Designing a nanobody against FlgA

The target is the flagellar biosynthesis protein FlgA from Micromonospora, possibly just one domain of it: MTGPAADAGQEDAPGAERDAVPPLPAGTVGVPVRLAEPAALAVLRPGLRVDLLVAPAGGRPGETSLLAGRALVLDVVGAGATDGSGAVYLALRPDQAQRVVGQPDGSRFAVVVRE

The starting binder is a nanobody: QVQLVESGGGLVQAGGSLRLSCAASGNIPRDYVVGWYRQTPGSQRELVATILIDTDSDAGNTNYVDSVKGRFTISGDNAKNTVYLQMSSLKPEDTAVYYCNLLQVDRAKFEPYLYWGQGTQVTVSS

Predicted structure:
Amino acid sequence: MTGPAADAGQEDAPGAERDAVPPLPAGTVGVPVRLAEPAALAVLRPGLRVDLLVAPAGGRPGETSLLAGRALVLDVVGAGATDGSGAVYLALRPDQAQRVVGQPDGSRFAVVVRE
Amino acid sequence: QVQLVESGGGLVQAGGSLRLSCAASGNIPRDYVVGWYRQTPGSQRELVATILIDTDSDAGNTNYVDSVKGRFTISGDNAKNTVYLQMSSLKPEDTAVYYCNLLQVDRAKFEPYLYWGQGTQVTVSS
């Protein structure tokens, strides 16, 4: 049976632009990225722009590179999970997506919020 | 599950052309990214070109590394589930095993699926 409070809530998307997951920009794909510090997920929300950084596994200490600048946050999944299973879902260009998924196992990812 | 088969490699003189094909079969997603990589002995694979395949819009969001811009063109044929790498003005330094991959993000899982072909040898003689 439908819930008793279901009478409200299916607006024809009047708030979709402000409260919902942003649409995927043309020419991009959504890629989930697990962060080296899962607590950082708590400050992320859909609609933010972030720089995506990586420290590749097997690289020199302190060696990081920018994989994507001002990437759109599409969603944050599993924020607050204690097992580190959460991820930020980013809109990336195809070349950026390939560079992310092609990193060596054990590579560490971080994001920086930009305005 | 997706299988990828590369073809079109071979021996060619410097200045020549080859067209590589990456044919996909199996449960092919509606939207996916194909990357062409190349690898020489003793080196890691390097990304050469990418294309986004989108069945609802123009395929053609492409990108190239600087060393191949203007010489290589990546394109797709959605009817054949095949992505091509047209290589022109080939140089001896383009000699490598060329691999394609297909990247799919499964919305039900956090990890993307990445499928690789077995590679095709390109040899450019001087």

The site combines a target helix bearing P94, D95, Q98 and V101 with strands bearing V29, P32, D75, V77 and Y89. At the start, binder Y37 and N101 hydrogen bond to target Q98, while the binder's CDR3 loop reaches across the strands. Both chains are numbered sequentially, without an antibody numbering scheme. All structures and binding effects here are computed rather than measured, and may be mistaken. Each variant mutates the best design so far and is compared with it.

Y113E, in CDR3, strengthens the modelled interaction and is carried forward. Neither the tyrosine nor the glutamate makes steady contact with the target, so the contacts do not explain the gain.

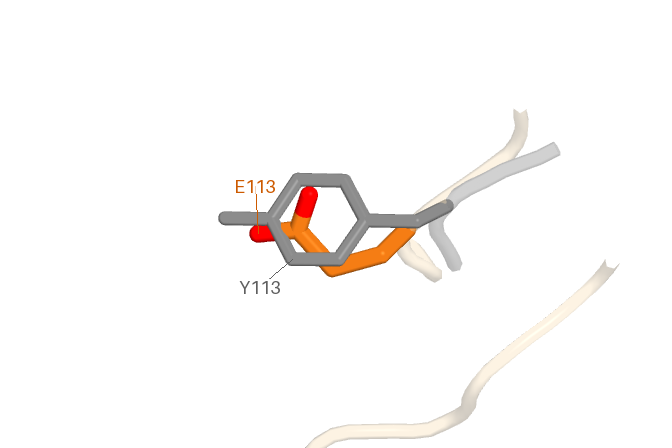
Y113E has no target residue near enough to draw; in the close-ups, old side chains are gray, new ones orange and target residues blue. In every panel, a dashed line is a polar contact in that particular model; some don't hold up in repeat predictions, and the text doesn't count them.

G35P, V105I and F110Y together are strongly disfavored by the calculation, which finds no reliable binding pose. Binder G35 in CDR1 grazed target Q98, while in CDR3, V105 lay against target G30 and V31, and F110 against V77, S85 and G86. Proline restricts the backbone and the other mutations add bulk, but their effects cannot be separated.

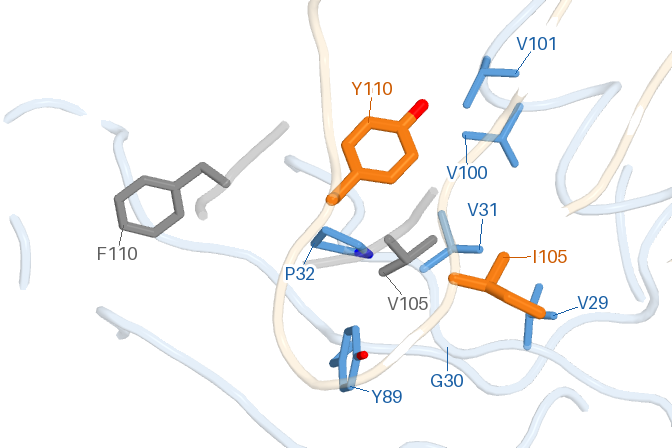
F110Y and V105I are laid onto the earlier design's pose, near target V29, G30, V31, P32 and Y89.

With D31I and R107Y, the modelled interaction gets weaker. CDR1 position 31 has no steady contact in either form. In CDR3, the arginine rested on target Y89, and the tyrosine also reaches V21 and L74. Binder K109 gains a backbone hydrogen bond to Y89, but binder Y37 loses one to the backbone of target Q98, and V105 leaves target G30.

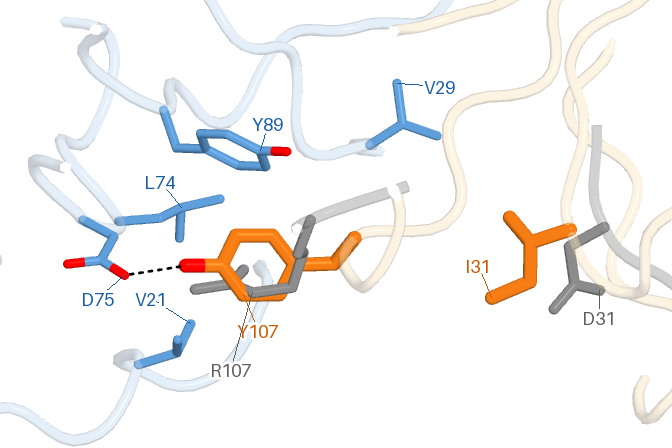
R107Y and D31I are shown with target V21, V29, L74, D75 and Y89.

The calculation disfavors the combination of L52Q, L103Y and F110W. CDR2 position 52 still touches target P94. In CDR3, Y103 keeps target V101, trades A97 for V31 and hydrogen bonds to the G30 backbone. W110 leaves the phenylalanine's patch for target L74 and Y89, and binder E111 loses its salt bridge to target R34. The larger rings may displace the loop, at a cost their new contacts do not repay.

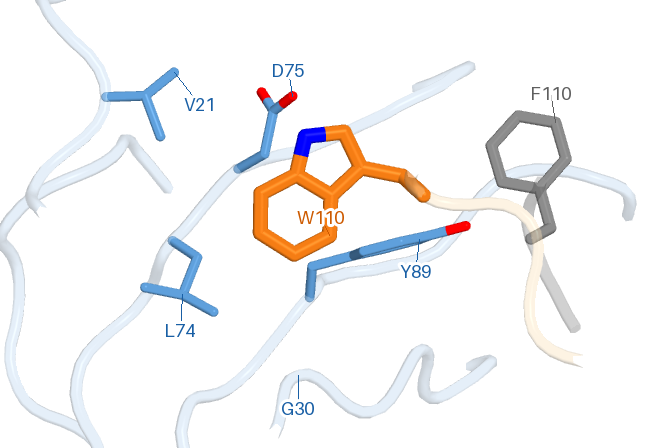
F110W is shown near target L74, D75 and Y89, with the old binder laid onto the new pose.

R107Y alone weakens the modelled interaction. The tyrosine adds target L74 to the arginine's contact with Y89, and binder K109 again bonds to Y89 through its backbone. The contacts offer no clear reason for the loss.

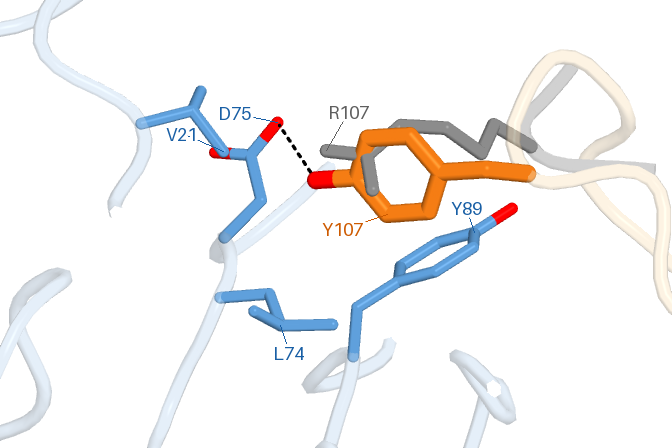
R107Y is shown with target V21, L74, D75 and Y89.

Combining R107Y with A108M and L114N, all in CDR3, makes the modelled interaction stronger, and this becomes the best design so far. Y107 now lies against target G30 and Y89. M108 brushes Y89, where alanine had no steady contact, and N114 touches target V101 as leucine did. Binder V33 and N101 gain backbone hydrogen bonds to target Q98, and L52 reaches target V29, although V105 leaves G30. Since R107Y alone was disfavored, the gain appears to need one or both of its partners.

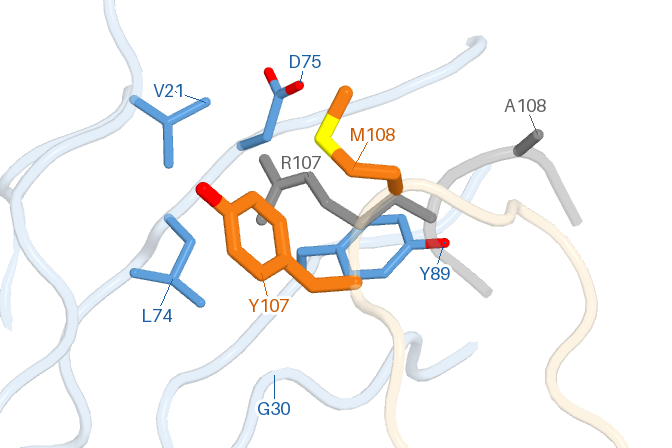
R107Y and A108M are shown with target G30, L74, D75 and Y89.

The modelled interaction becomes much weaker with V33L, Y107V and N114I. In CDR1, L33 still touches target P94 and Q98 but lacks the backbone hydrogen bond to Q98. V107 replaces the ring's packing with a backbone bond to target Y89, and I114 stays on V101. Binder L47, T50 and L52 lose contacts with target R99, D95 and P94, respectively, suggesting a looser seat on the helix.

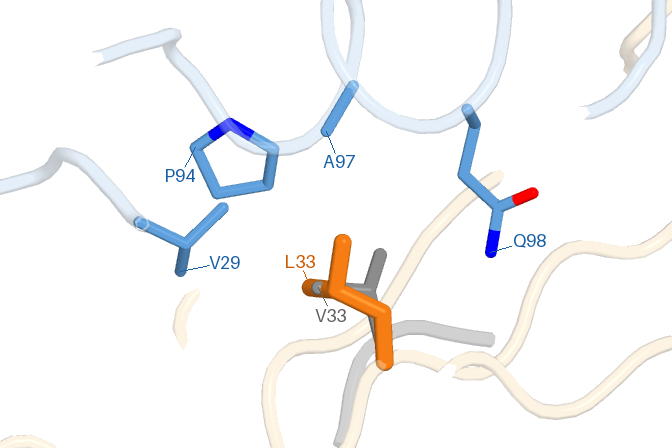
V33L is shown with target V29, P94, A97 and Q98.

Y107G is strongly disfavored by the calculation and leaves the binder without a dependable pose. Glycine removes the ring that rested on target G30 and Y89 and makes the backbone more flexible. Either change could unsettle CDR3, so a residue that was disfavored when introduced alone can matter greatly in a new context.

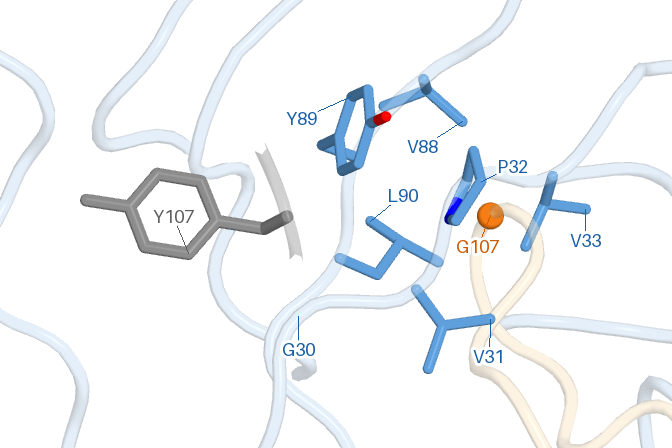
Y107G is laid onto the earlier design's pose, near target G30, V31, P32 and Y89.

D31I with M108Y is favored by the calculation, and both mutations are kept. Position 31 again has no steady contact. Where methionine only brushed target Y89, Y108 packs against V77, hydrogen bonds to D75 and makes a backbone bond to Y89. Tyrosine suits this mixed surface, offering a ring to the valine and a hydroxyl to the aspartate. Binder Y107 now bonds to D75 and Y89 as well. M108Y is the likelier source of the gain, though it is not tested alone.

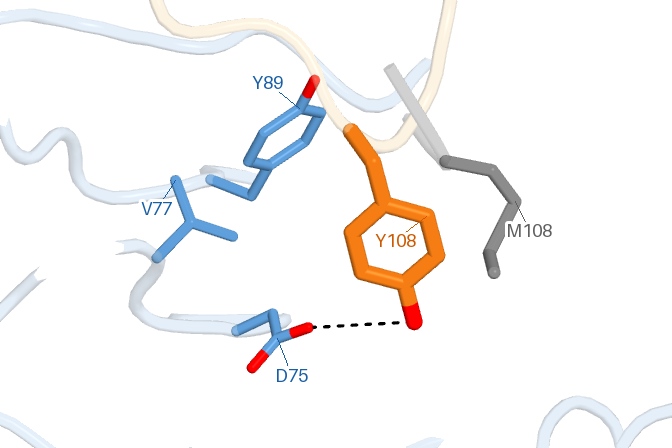
M108Y is shown with target D75, V77 and Y89, with the old binder laid onto the new pose.

For V34Y, N101Q and Y107F, predicted binding is much weaker, and no convincing pose emerges. Binder V34 in CDR1 only grazed target Q98, whereas N101 held it through both side chain and backbone. Glutamine's extra length could upset that geometry, phenylalanine lacks the hydroxyl to bond with target D75, and Y34 adds bulk. Any of these could contribute.

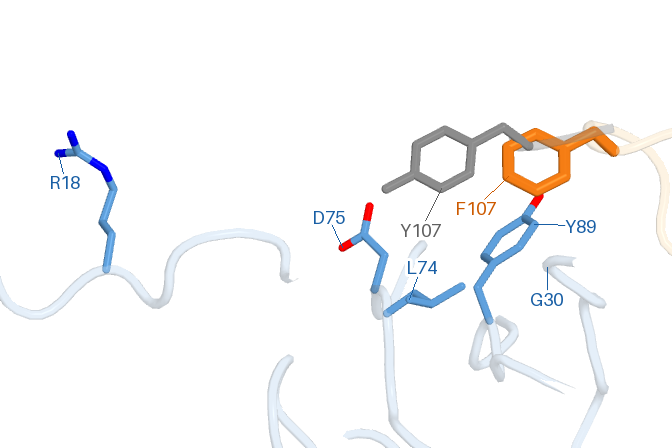
Y107F is shown with target R18, G30, L74, D75 and Y89.

The calculation strongly disfavors V33Y, T50D and V105L, again without settling on a pose. Binder V33 fitted against target V29, P94 and Q98, and V105 against V29, so larger residues may crowd them. T50 in CDR2 touched target D95 and Q98, and an aspartate there could repel D95.

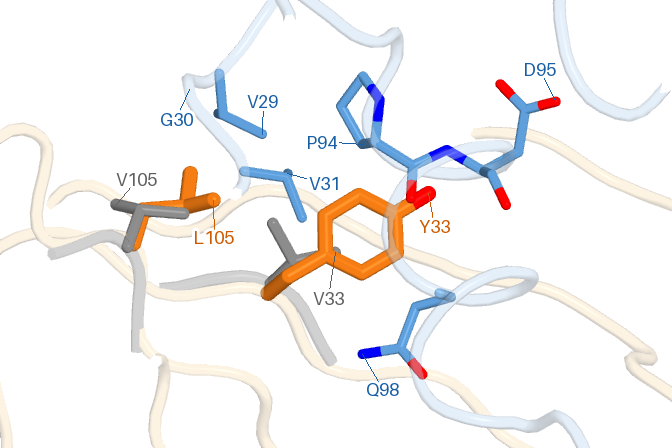
V33Y and V105L are laid onto the earlier design's pose, near target V29, G30, P94 and Q98.

Y107R, Y108A and N114L restore the starting residues and greatly weaken the modelled interaction. R107 and A108 only skim the target, giving up the tyrosines' bonds to D75 and Y89. L114 still touches target V101, but binder V33 and N101 lose their backbone bonds to target Q98.

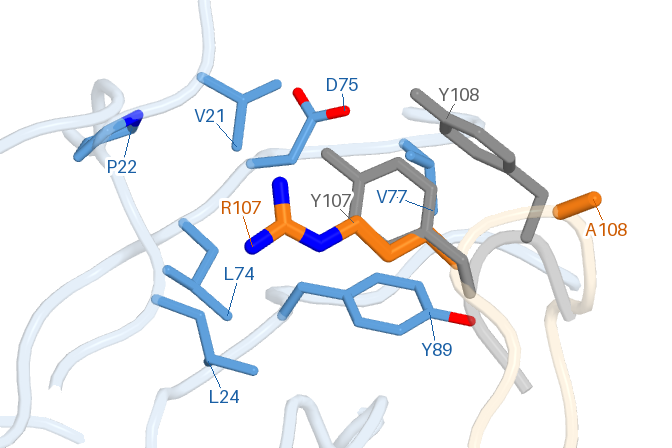
Y107R and Y108A are shown with target V21, L74, D75, V77 and Y89.

N114L by itself also makes the modelled interaction much weaker. The contact with target V101 remains, yet the same backbone bonds to Q98 disappear, and binder Y37 leaves target G102. A new contact between binder T50 and target P94 does not compensate. These bonds first appeared in the variant that introduced N114, so asparagine may act indirectly by helping to seat the binder on the helix.

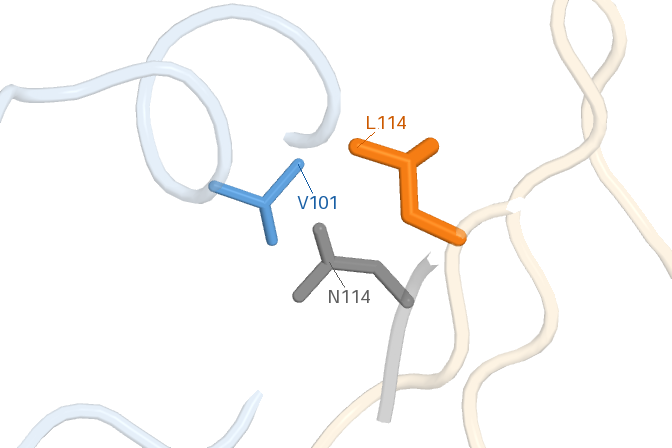
N114L is shown beside target V101.

L52I paired with K109Y is strongly disfavored by the calculation. Isoleucine, which branches closer to the backbone, keeps target P94 but loses V29. Y109 only grazes target P32 and Y89, without the backbone bond that K109 made to Y89, and binder P112 leaves target V101. Both CDR2 and CDR3 seem to fit less closely.

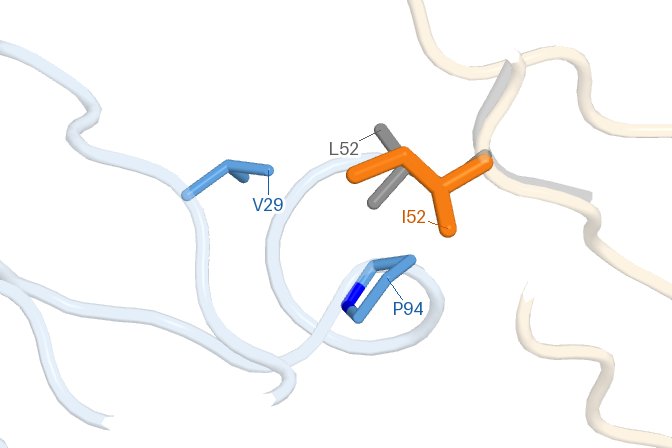
L52I is shown with target V29 and P94.

With L103I and F110E, the modelled interaction weakens sharply. I103 retains target A97 and V101 and adds Q98. E110 touches target R34 and G86 but abandons V77 and S85. Losing the ring against V77 is a plausible cause, even with an opposite charge nearby, though the mutations are not separated.

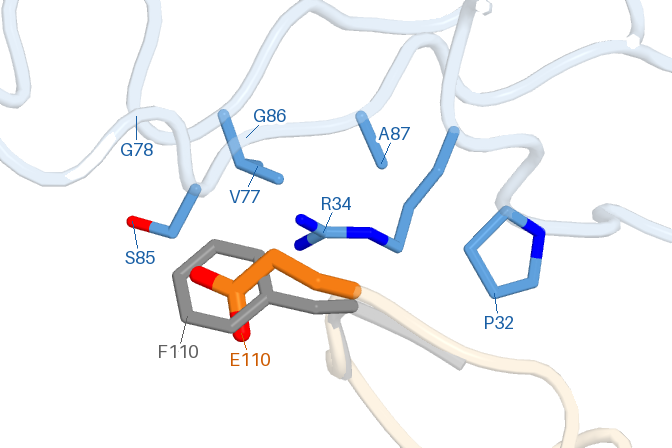
F110E is shown with target R34, V77, S85 and G86.

L52V and N101D are heavily disfavored, and the calculation cannot place the binder reliably. Valine may be too short to span target V29 and P94 as leucine did. Aspartate keeps asparagine's shape but loses its side-chain hydrogen bond donor and brings a charge next to target Q98.

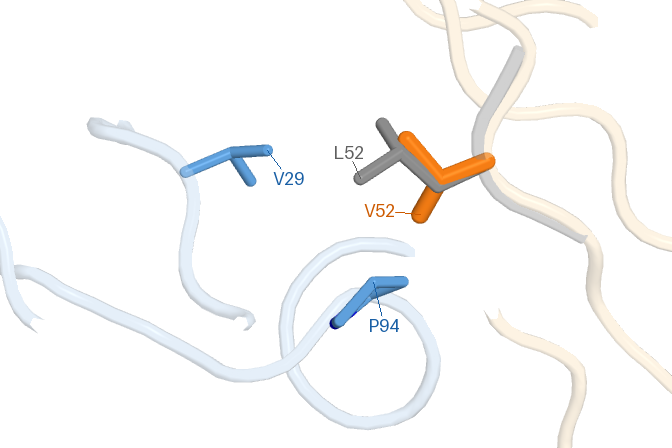
L52V is laid onto the earlier design's pose, beside target V29 and P94.

G35L, L52W and F110Y give much weaker predicted binding, with no trustworthy pose. Each enlarges a residue at the interface: binder G35 beside target Q98, L52 against V29 and P94, and F110 against V77, S85 and G86. Crowding is plausible, but no single mutation can be blamed.

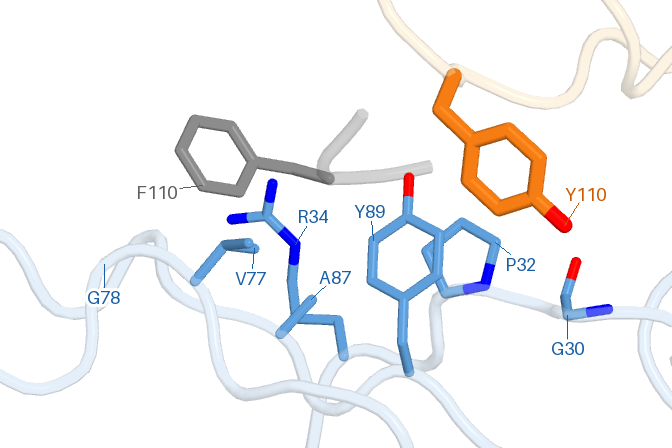
F110Y is laid onto the earlier design's pose, near target P32, R34, V77 and Y89.

The best design overall carries D31I, R107Y, A108Y, Y113E and L114N, and the calculation favors it strongly over the start, with a confidently modelled interface: QVQLVESGGGLVQAGGSLRLSCAASGNIPRIYVVGWYRQTPGSQRELVATILIDTDSDAGNTNYVDSVKGRFTISGDNAKNTVYLQMSSLKPEDTAVYYCNLLQVDYYKFEPENYWGQGTQVTVSS

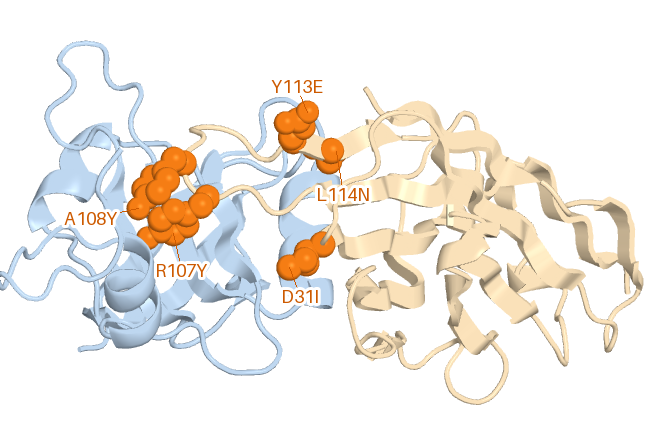
The whole final complex shows the target in pale blue and the binder in pale orange, with side chains that differ from the start as orange spheres.

The predictions favor a binder that holds both the target's helix and its strands. On the helix, target Q98 takes hydrogen bonds from binder Y37, N101 and the V33 backbone. Modest hydrophobic residues surround them, with binder V33 and L52 on target V29 and P94, and L103 on A97 and V101. At binder position 114, asparagine is clearly preferred to leucine. On the strands, the favored design offers tyrosines at 107 and 108 to target D75, backbone bonds from residues 106 to 109 to target Y89, F110 to target V77, and an acidic E111 to target R34. Away from the contacts, glutamate is preferred to tyrosine at binder position 113.

The predictions argue most directly against glycine at binder position 107 and leucine at 114. They also discourage enlarging binder residues 33, 35 and 105 or replacing L52, N101 and F110, although that evidence comes only from combined mutations.